Scientist: The target is the receiver region domain of a signal transduction response regulator from Candidatus Omnitrophota.
Target sequence: MKILIADDEKDLLDILKERLGFKGYDVDIASDGKEAMTYVASNNYDLVIVDHNMPEFTGIEVIRYIKGKNLSAKIVMLTGYPSMKDFFAKSIGADEYLSKPMKILEVEELIKKYA
Starting binder: SDEFELFKDFSGEELAFAVVVILFTAESPEEAKEELKPILKLLKSPEVIEELEEKLEKYAEEEDEDDDEDLKERRKKTRKIAKEFLKVVKEARQ

A model of the two together, with the target as the first chain:
């Protein structure tokens, strides 16, 4: 299972990569939207977890790129606006939405769900 | 059933972000305008409207030539819609 986690909080990404890697997961991290776009254009991911608010490209743009290319990855959007989930489901079309801040246990449960 | 029903309990910040979401997800300027109307009816804070204008101005700017052709095309569409949204938001400001 190959996973991309994209968020502009670099220290959190480093912690997640280390802990999930210790558990045997194959994780790439991206700290901005351009890096995330480069990864999704050149790799096949099973799960993409992306923050909606990143430098260079928004997470919304990354999600629309994945969907526009008909890539098979499951898409999870991180948001600071959990009350908007029904609107997001209608408009953006990610498979799942998580509230920020991202918690390691929540990420692990998502991975198990889609494994 | 109406998008107004989705928005009626949103805060000003949530409404402003809903506009940003429509910017990146709408298929045409006409679709975008229809989706925008109910949100603008609910936006009341001059401070939130001003902040939204600043974001739209940023998205209306021309993109980097380094982006690949697919990304350039997506951003070109976004810029056109952002320019239309900016006109409508400025009119609502009056």
């Amino acid at each position: 299972m190959k996973i991309l986690i994209a968020d502009d909080e670099k220290d959190l990404l480093d912690i997640l990569k280390e802990r999930l890697g210790f558990k045997g997961y194959d994780v790439d991290i991206a700290s901005d939207g351009k890096e995330a776009m480069t990864y999704v254009a050149s790799n096949n991911y099973d799960l993409v977890i992306v923050d909606h608010n990143m430098p260079e490209f928004t997470g919304i743009e990354v999600i629309r790129y994945i969907k526009g290319k008909n890539l098979s990855a499951k898409i999870v959007m991180l948001t600071g606006y959990p009350s908007m989930k029904d609107f997001f489901a209608k408009s953006i079309g990610a498979d799942e939405y998580l509230s920020k801040p991202m918690k390691i246990l929540e990420v692990e449960e998502l991975i198990k769900k889609y494994a | 059933s109406d998008e107004f029903e989705l928005f009626k309990d949103f805060s000003g910040e949530e409404l402003a972000f809903a506009v940003v979401v429509i910017l990146f997800t709408a298929e045409s300027p006409e679709e975008a305008k229809e989706e925008l109307k109910p949100i603008l009816k609910l936006l009341k804070s001059p401070e939130v409207i001003e902040e939204l204008e600043e974001k739209l101005e940023k998205y209306a700017e021309e993109e980097d030539e380094d982006d690949d052709e697919d990304l350039k095309e997506r951003r070109k569409k976004t810029r056109k819609i952002a320019k239309e949204f900016l006109k409508v938001v400025k009119e609502a400001r009056q």
Every structure and every binding effect discussed here is computed; none has been measured in a laboratory.

Scientist: Take the starting design as the incumbent. Does a mutant with leucine 6 to phenylalanine, valine 21 to isoleucine and threonine 25 to asparagine loosen the binder's hold on the target?

Colleague: Yes, the hold is predicted to be weaker. On helix 1, Leu6 rests against the target's Lys90, and Phe6 extends that to Asp86 and Phe87. On helix 2, Ile21 keeps Val21's contacts with the target's Phe87 and Ile92 and adds Ile60 and Phe88. Thr25 lies against the target's Arg64, Ser91 and Ile92, whereas Asn25 only hydrogen-bonds to the backbone of Ser91. That lost packing may be the cost, though the three substitutions came together. The starting design stays the incumbent.

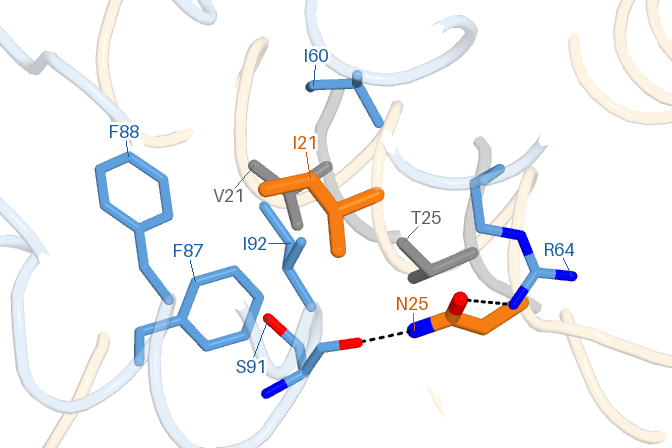
Valine 21 to isoleucine and threonine 25 to asparagine, with the old side chains gray, the new ones orange and target residues including Ile60, Arg64, Phe87 and Ile92 blue. These views use one predicted model apiece and draw its polar contacts as dashes; the description keeps to bonds found in a majority of the models.

Scientist: Leucine 6 to phenylalanine again, now with isoleucine 22 to valine and phenylalanine 24 to leucine. Harmful or helpful?

Colleague: Helpful, by prediction, and this mutant becomes the incumbent. Phe6 again spans the target's Asp86, Phe87 and Lys90. On helix 2, Val22 has only a slight touch on Phe87, less than Ile22 had, while Leu24 keeps Phe24's contacts with the target's Ile60 and Glu61. The binder's Asp68 also gains a salt bridge to the target's Lys69. The broader aromatic contact at 6 may contribute, but the previous mutant had it too, so it isn't sufficient alone.

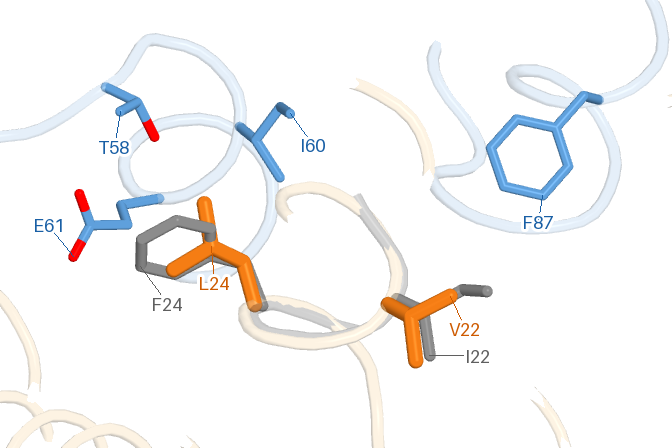
Phenylalanine 24 to leucine and isoleucine 22 to valine, near the target's Thr58, Ile60, Glu61 and Phe87.

Scientist: I'm worried that phenylalanine 10 to leucine, phenylalanine 17 to tyrosine and arginine 75 to aspartate might wreck binding. Should I be?

Colleague: Yes, binding is predicted to be far worse, and the incumbent stays. The model can't place this mutant reliably, so there are no new contacts to read. In the incumbent, Phe10, in a loop, covers the target's Met84 and Phe87; Phe17, on helix 2, sits among His52, Ile60, Tyr81, Met84 and Phe88; and Arg75, on helix 5, pairs with Glu61. Asp75 would put a negative charge where a positive one met Glu61, a likely part of the problem.

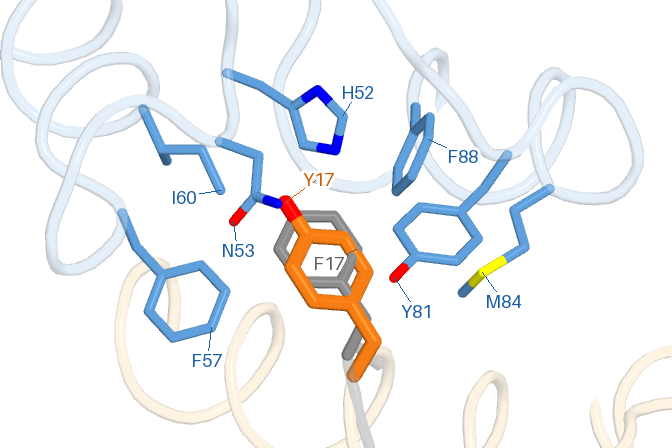
Phenylalanine 17 to tyrosine, with the target's His52, Ile60, Tyr81, Met84 and Phe88 among the residues drawn.

Scientist: Does the mutant with phenylalanine 6 to tryptophan, threonine 25 to proline and arginine 74 to lysine bind more tightly than the incumbent?

Colleague: No, far less tightly, according to the predictions, so the incumbent stands. Again the modelled placement is unreliable. The incumbent's Phe6 contacts the target's Asp86, Phe87 and Lys90, and Thr25 contacts Arg64 and Ile92; Arg74, on helix 5, has no lasting contact. Proline fits poorly within a helix, so Pro25 is a plausible culprit, but Trp6 can't be cleared.

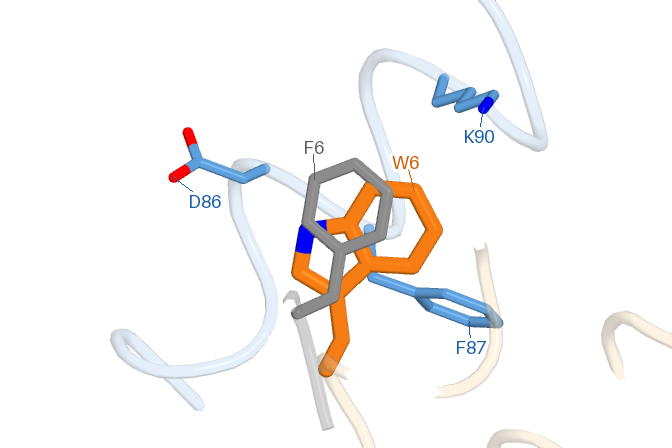
Phenylalanine 6 to tryptophan, beside the target's Asp86, Phe87 and Lys90.

Scientist: Does combining glutamate 14 to glycine, alanine 18 to valine, leucine 71 to methionine and arginine 74 to glutamine reduce the hold?

Colleague: Yes, a weaker hold is predicted, and the incumbent stays. On helix 2, Glu14 packs against the target's Tyr81 and Met84 and hydrogen-bonds to Ser83; Gly14 loses that bond and nearly all the packing. The other three gain contacts. Val18 adds Met84 to Ala18's Phe87, Met71 adds Lys34 and Phe57 to Leu71's Met37, and Gln74 reaches Phe57 and Glu61, with a hydrogen bond to Glu61's backbone. Yet the binder's Asp68 and Arg75 lose their salt bridges to the target's Lys69 and Glu61. Those polar losses may outweigh the gains.

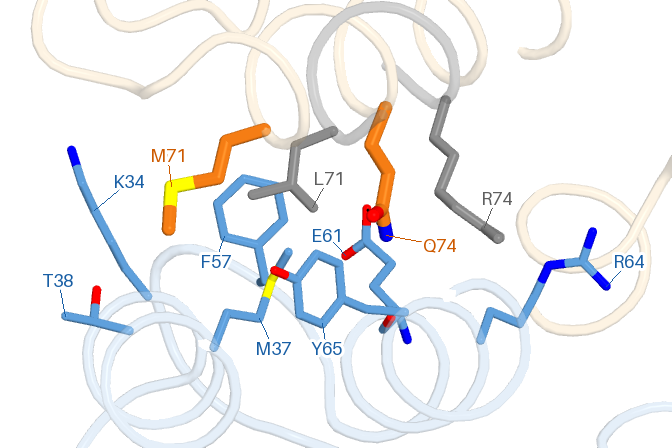
Leucine 71 to methionine and arginine 74 to glutamine, with target residues including Lys34, Met37, Phe57 and Glu61.

Scientist: Is glutamate 3 to leucine, with tyrosine 59 to phenylalanine and arginine 75 to tyrosine, harmful or helpful?

Colleague: Harmful, by prediction; the incumbent is unchanged. In the loop before helix 1, Leu3 packs against the target's Phe87, where Glu3 merely brushed Lys90. Phe59, on helix 4, keeps a faint touch on Glu61 but loses Thr58. Tyr75 hydrogen-bonds to Glu61, replacing Arg75's salt bridge, and gives up Phe57. The binder's Glu27 and Asp68 also lose their salt bridges to the target's Arg64 and Lys69. Fewer charge pairs may explain the drop.

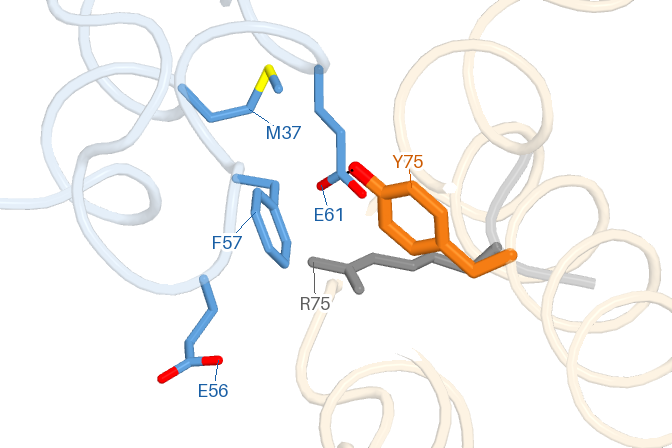
Arginine 75 to tyrosine, near the target's Met37, Glu56, Phe57 and Glu61.

Scientist: Should I worry about phenylalanine 6 to tyrosine, alanine 18 to lysine, aspartate 70 to lysine and arginine 75 to aspartate?

Colleague: Yes, binding is predicted to be far worse, and the incumbent stays. No trustworthy placement emerges. The incumbent has Phe6 on the target's Asp86, Phe87 and Lys90, Ala18 on Phe87, and Asp70 and Arg75 paired with Lys69 and Glu61. Two of these substitutions reverse a charge that has an opposite partner, which probably hurts; the effects of Tyr6 and Lys18 can't be separated.

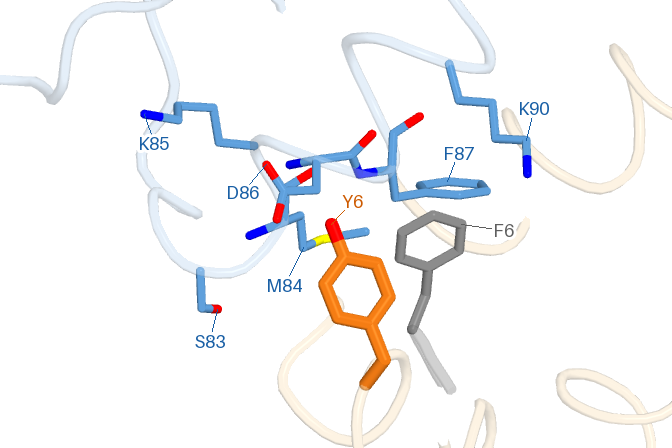
Phenylalanine 6 to tyrosine, the variant laid onto the earlier design's pose, with the target's Asp86, Phe87 and Lys90 among the residues drawn.

Scientist: Does glutamate 13 to alanine, glutamate 27 to serine and tyrosine 59 to valine give a tighter binder than the incumbent?

Colleague: No, a less tight one is predicted, and the incumbent stays. All three new side chains lack steady contact. Glu13 had only grazed the target's Tyr81, and Tyr59 had grazed Thr58 and Glu61, but Glu27, in the loop after helix 2, had a salt bridge to Arg64. Uncharged Ser27 can't replace it, perhaps the main loss. A new salt bridge from the binder's Glu65 to the target's Lys34 doesn't compensate.

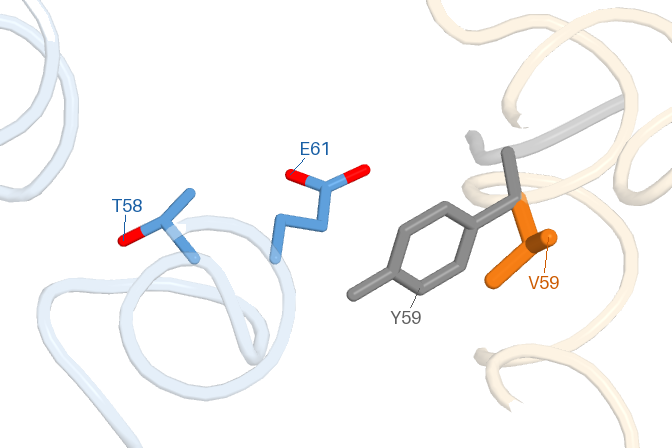
Tyrosine 59 to valine, near the target's Thr58 and Glu61.

Scientist: Do phenylalanine 6 to valine, leucine 24 to tyrosine, threonine 25 to glutamine and leucine 71 to valine together weaken the hold?

Colleague: Yes, the predicted hold is far weaker, so the incumbent remains. The modelled placement is again untrustworthy. At stake were Phe6's contacts with the target's Asp86, Phe87 and Lys90, Leu24's with Ile60 and Glu61, Thr25's with Arg64 and Ile92, and Leu71's with Met37. Val6 is smaller and not aromatic, so it probably covers Phe87 less well, but the blame can't be divided.

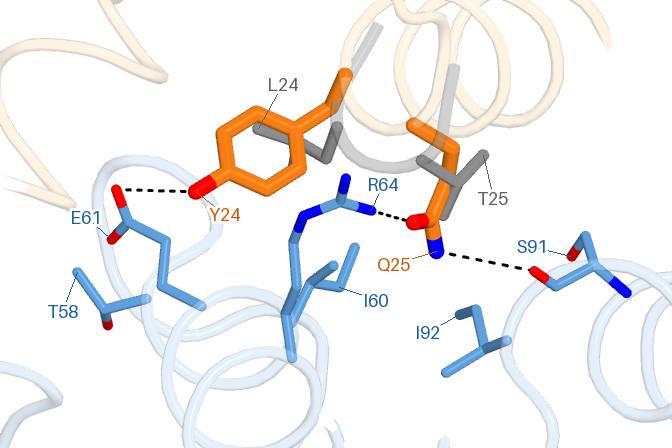
Leucine 24 to tyrosine and threonine 25 to glutamine, with target residues including Ile60, Glu61, Arg64 and Ile92.

Scientist: Phenylalanine 7 to methionine, glutamate 13 to arginine and arginine 74 to tyrosine: harmful or helpful?

Colleague: Harmful, by prediction, and the incumbent stays. On helix 1, Phe7 packs against the target's Phe87, and Met7 finds no steady contact. Arg13 loses Glu13's light touch on Tyr81. Tyr74 gains packing on Glu61, but the binder's Asp68 and Arg75 lose their salt bridges to Lys69 and Glu61. The lost aromatic contact and charge pairs are both plausible causes.

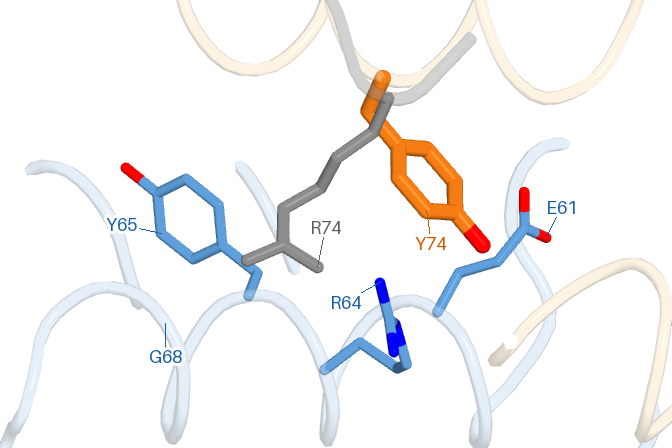
Arginine 74 to tyrosine, near the target's Glu61, Arg64, Tyr65 and Gly68.

Scientist: Could phenylalanine 10 to methionine, glutamate 62 to aspartate, leucine 71 to histidine and arginine 74 to tyrosine spoil binding?

Colleague: Yes, binding is predicted to worsen, leaving the incumbent in place. Met10 keeps Phe10's contacts with the target's Met84 and Phe87. His71 keeps Met37 and adds Tyr65, while Tyr74 packs against Glu61 and Arg64. Asp62 merely drops a faint touch on Glu56. As in the previous mutant with Tyr74, the salt bridges from the binder's Asp68 and Arg75 disappear, which may matter more than the added packing.

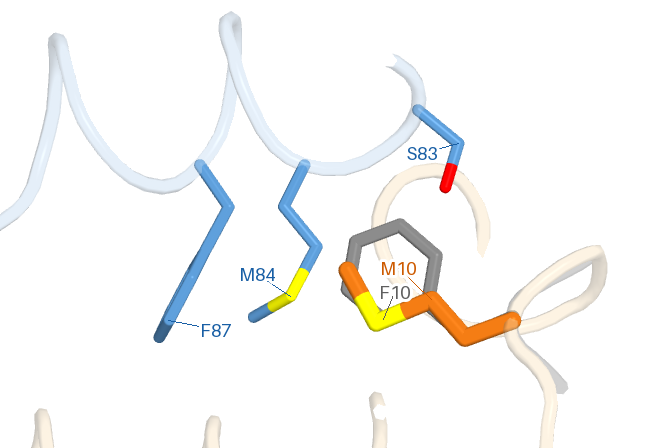
Phenylalanine 10 to methionine, beside the target's Ser83, Met84 and Phe87.

Scientist: Is the mutant with phenylalanine 7 to leucine, glutamate 14 to alanine, phenylalanine 17 to alanine and aspartate 66 to phenylalanine a tighter binder than the incumbent?

Colleague: No, it is predicted to be less tight; the incumbent stays. Leu7 loses the target's Phe87. Ala14 still packs against Tyr81 and Met84 but can't keep the hydrogen bond to Ser83. Ala17 keeps Tyr81 and Met84 and loses His52, Ile60 and Phe88, probably because it is so small. In a loop, Phe66 gains Met37, Thr38, Ala41, Phe57 and Tyr65, yet this broad new contact doesn't rescue the mutant.

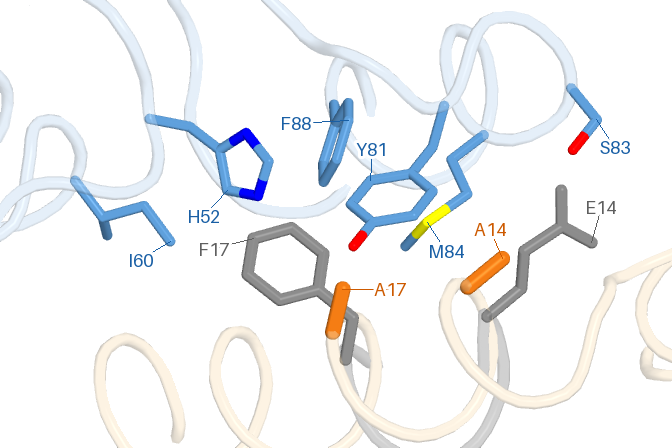
Phenylalanine 17 to alanine and glutamate 14 to alanine, with the target's Ile60, Tyr81, Ser83, Met84 and Phe88 among the residues drawn.

Scientist: Does phenylalanine 10 to alanine, with glutamate 13 to glutamine and phenylalanine 17 to leucine, reduce the hold?

Colleague: Yes, a reduced hold is predicted, and the incumbent stays. Ala10 is too small to keep steady contact with the target's Met84 and Phe87, a likely cost. Gln13 grazes Tyr81 just as Glu13 did. Leu17 keeps Tyr81, Met84 and Phe88 and gains Phe57, while losing His52 and Ile60.

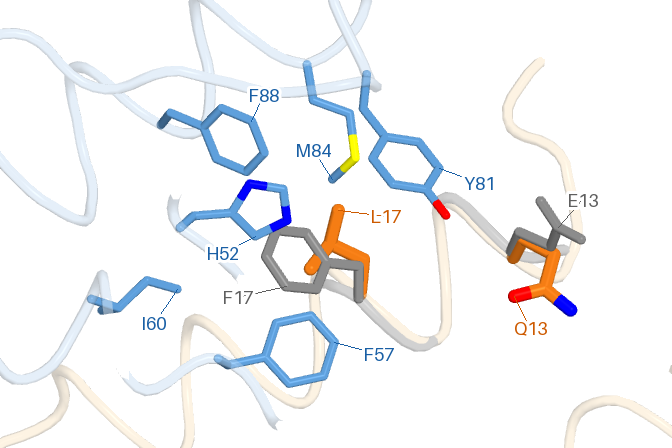
Phenylalanine 17 to leucine and glutamate 13 to glutamine, with target residues including Phe57, Ile60, Tyr81 and Phe88.

Scientist: Glutamate 3 to tyrosine, phenylalanine 17 to valine and glutamate 47 to arginine: harmful or helpful?

Colleague: Helpful, by prediction, and this mutant becomes the incumbent. Tyr3 packs against the target's Phe87, Lys90 and Ser91, where Glu3 only brushed Lys90. Val17 contacts Phe57, Tyr81, Met84 and Phe88, the same set as Leu17 in the previous mutant. Arg47, on helix 4, touches nothing steadily, as before. Tyr3's new aromatic contact is the likeliest contributor, though nothing isolates it.

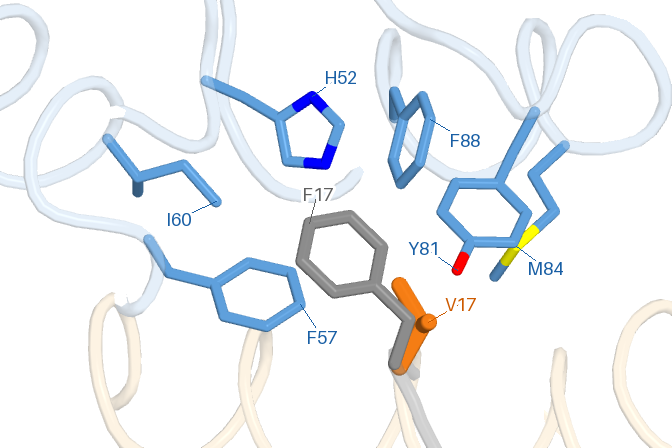
Phenylalanine 17 to valine, with the target's Phe57, Ile60, Tyr81, Met84 and Phe88 among the residues drawn.

Scientist: Should aspartate 2 to asparagine, glycine 12 to aspartate, valine 20 to isoleucine and the binder's glutamate 61 to lysine worry me?

Colleague: No, they are predicted to improve binding together, and this mutant becomes the incumbent. The contacts don't explain why. Asn2 grazes the target's Lys90 as Asp2 did, Ile20 packs against Phe57 as Val20 did, and neither Asp12 nor the binder's Lys61 has steady contact. The binder's Glu13 even loses its contacts with Tyr81.

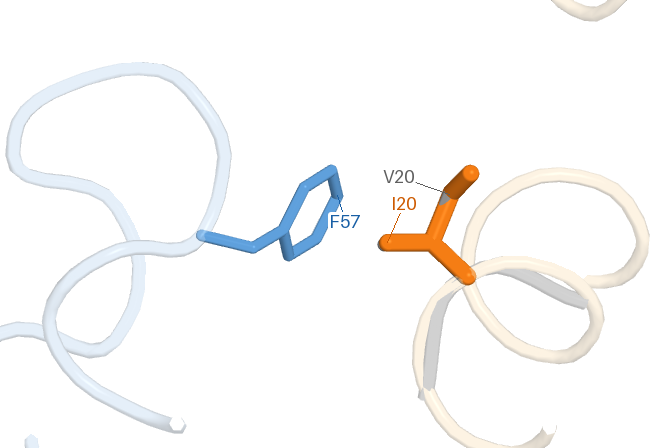
Valine 20 to isoleucine, beside the target's Phe57.

Scientist: Does asparagine 2 to aspartate, with valine 17 to asparagine and lysine 55 to isoleucine, bind more tightly than the incumbent?

Colleague: No, far less tightly, by prediction, so the incumbent stays. Asn17 hydrogen-bonds to the target's Tyr81 and still packs against it and Met84, but loses Phe57 and Phe88. Asp2 and Ile55 lose only faint touches on Lys90 and Glu56. Elsewhere, Tyr3 loses Ser91, Phe10 loses Phe87 and Ile20 loses Phe57. A polar side chain probably suits this greasy spot poorly.

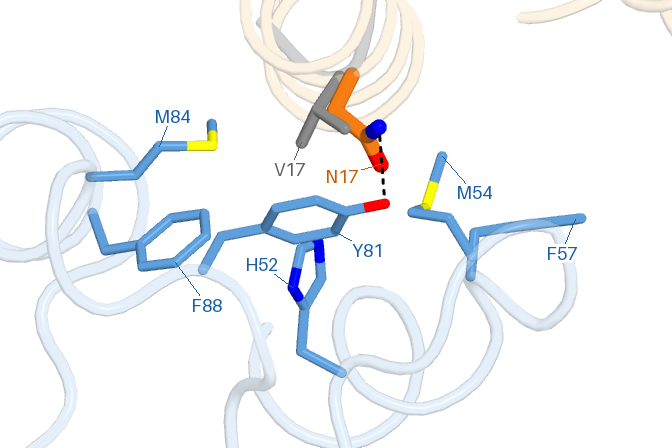
Valine 17 to asparagine, with target residues including Phe57, Tyr81, Met84 and Phe88.

Scientist: Do phenylalanine 6 to glutamate, proline 38 to aspartate and lysine 55 to alanine weaken the hold?

Colleague: Yes, the predicted hold is far weaker, and the incumbent stays. The model gives no dependable placement. Phe6 had covered the target's Asp86, Phe87 and Lys90; Pro38, on helix 3, had no steady contact, and Lys55 only grazed Glu56. Glu6 swaps an aromatic ring for a negative charge near Asp86, the likeliest harm.

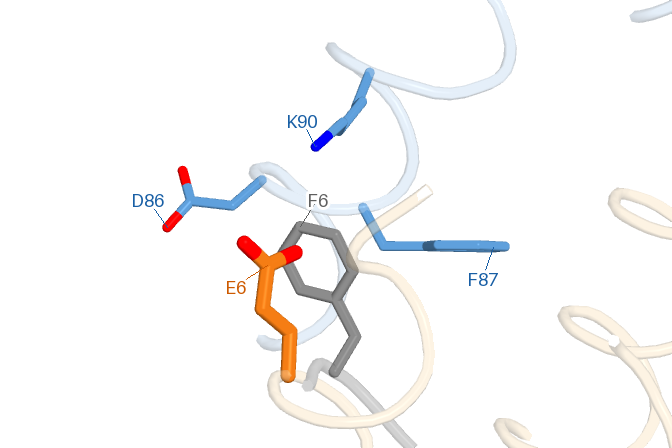
Phenylalanine 6 to glutamate, the variant laid onto the earlier design's pose, near the target's Asp86, Phe87 and Lys90.

Scientist: Which design is best overall?

Colleague: The incumbent, last changed by the mutant carrying Ile20. It is predicted to bind far better than the starting design.
Final binder: SNYFEFFKDFSDEELAVAVIVVLLTAESPEEAKEELKPILKLLKSPRVIEELEEKLEKYAKEEDEDDDEDLKERRKKTRKIAKEFLKVVKEARQ

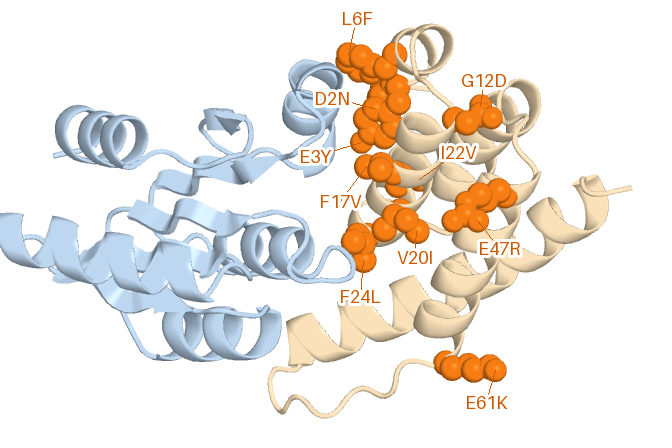
The whole final complex, with the target pale blue, the binder pale orange and the side chains that differ from the start shown as orange spheres.

Scientist: So what does this target want from a binder?

Colleague: The predictions favor aromatic side chains over the target's Phe87 and its neighbors: Tyr3, Phe6, Phe7 and Phe10. Every replacement of the incumbent's Phe6 falls in a far worse mutant, always with other substitutions. Met7 and Leu7 lose their contact, as does Ala10; Met10 keeps its contacts, but in a worse mutant.

Position 17 favors a nonpolar side chain with some bulk, facing Phe57, Tyr81, Met84 and Phe88. Valine is in the best design, alanine reaches less, and asparagine accompanies a far worse result. Nearby, Ile20, Val21 and Leu24 supply further greasy contact.

Charge should be matched: Arg75 with the target's Glu61, and Asp68 and Asp70 with Lys69. Both mutants with Asp75 are far worse. Glu14 is worth keeping for its hydrogen bond to Ser83, which glycine and alanine lose. Arg74 is best left alone: with Gln74 or Tyr74, the salt bridges from Asp68 and Arg75 vanish.

Avoid reversed charges, polar groups in the greasy patch and proline at 25. And don't just count contacts: several mutants gain packing and still rank worse. Because substitutions came in groups, these are leanings, not proofs.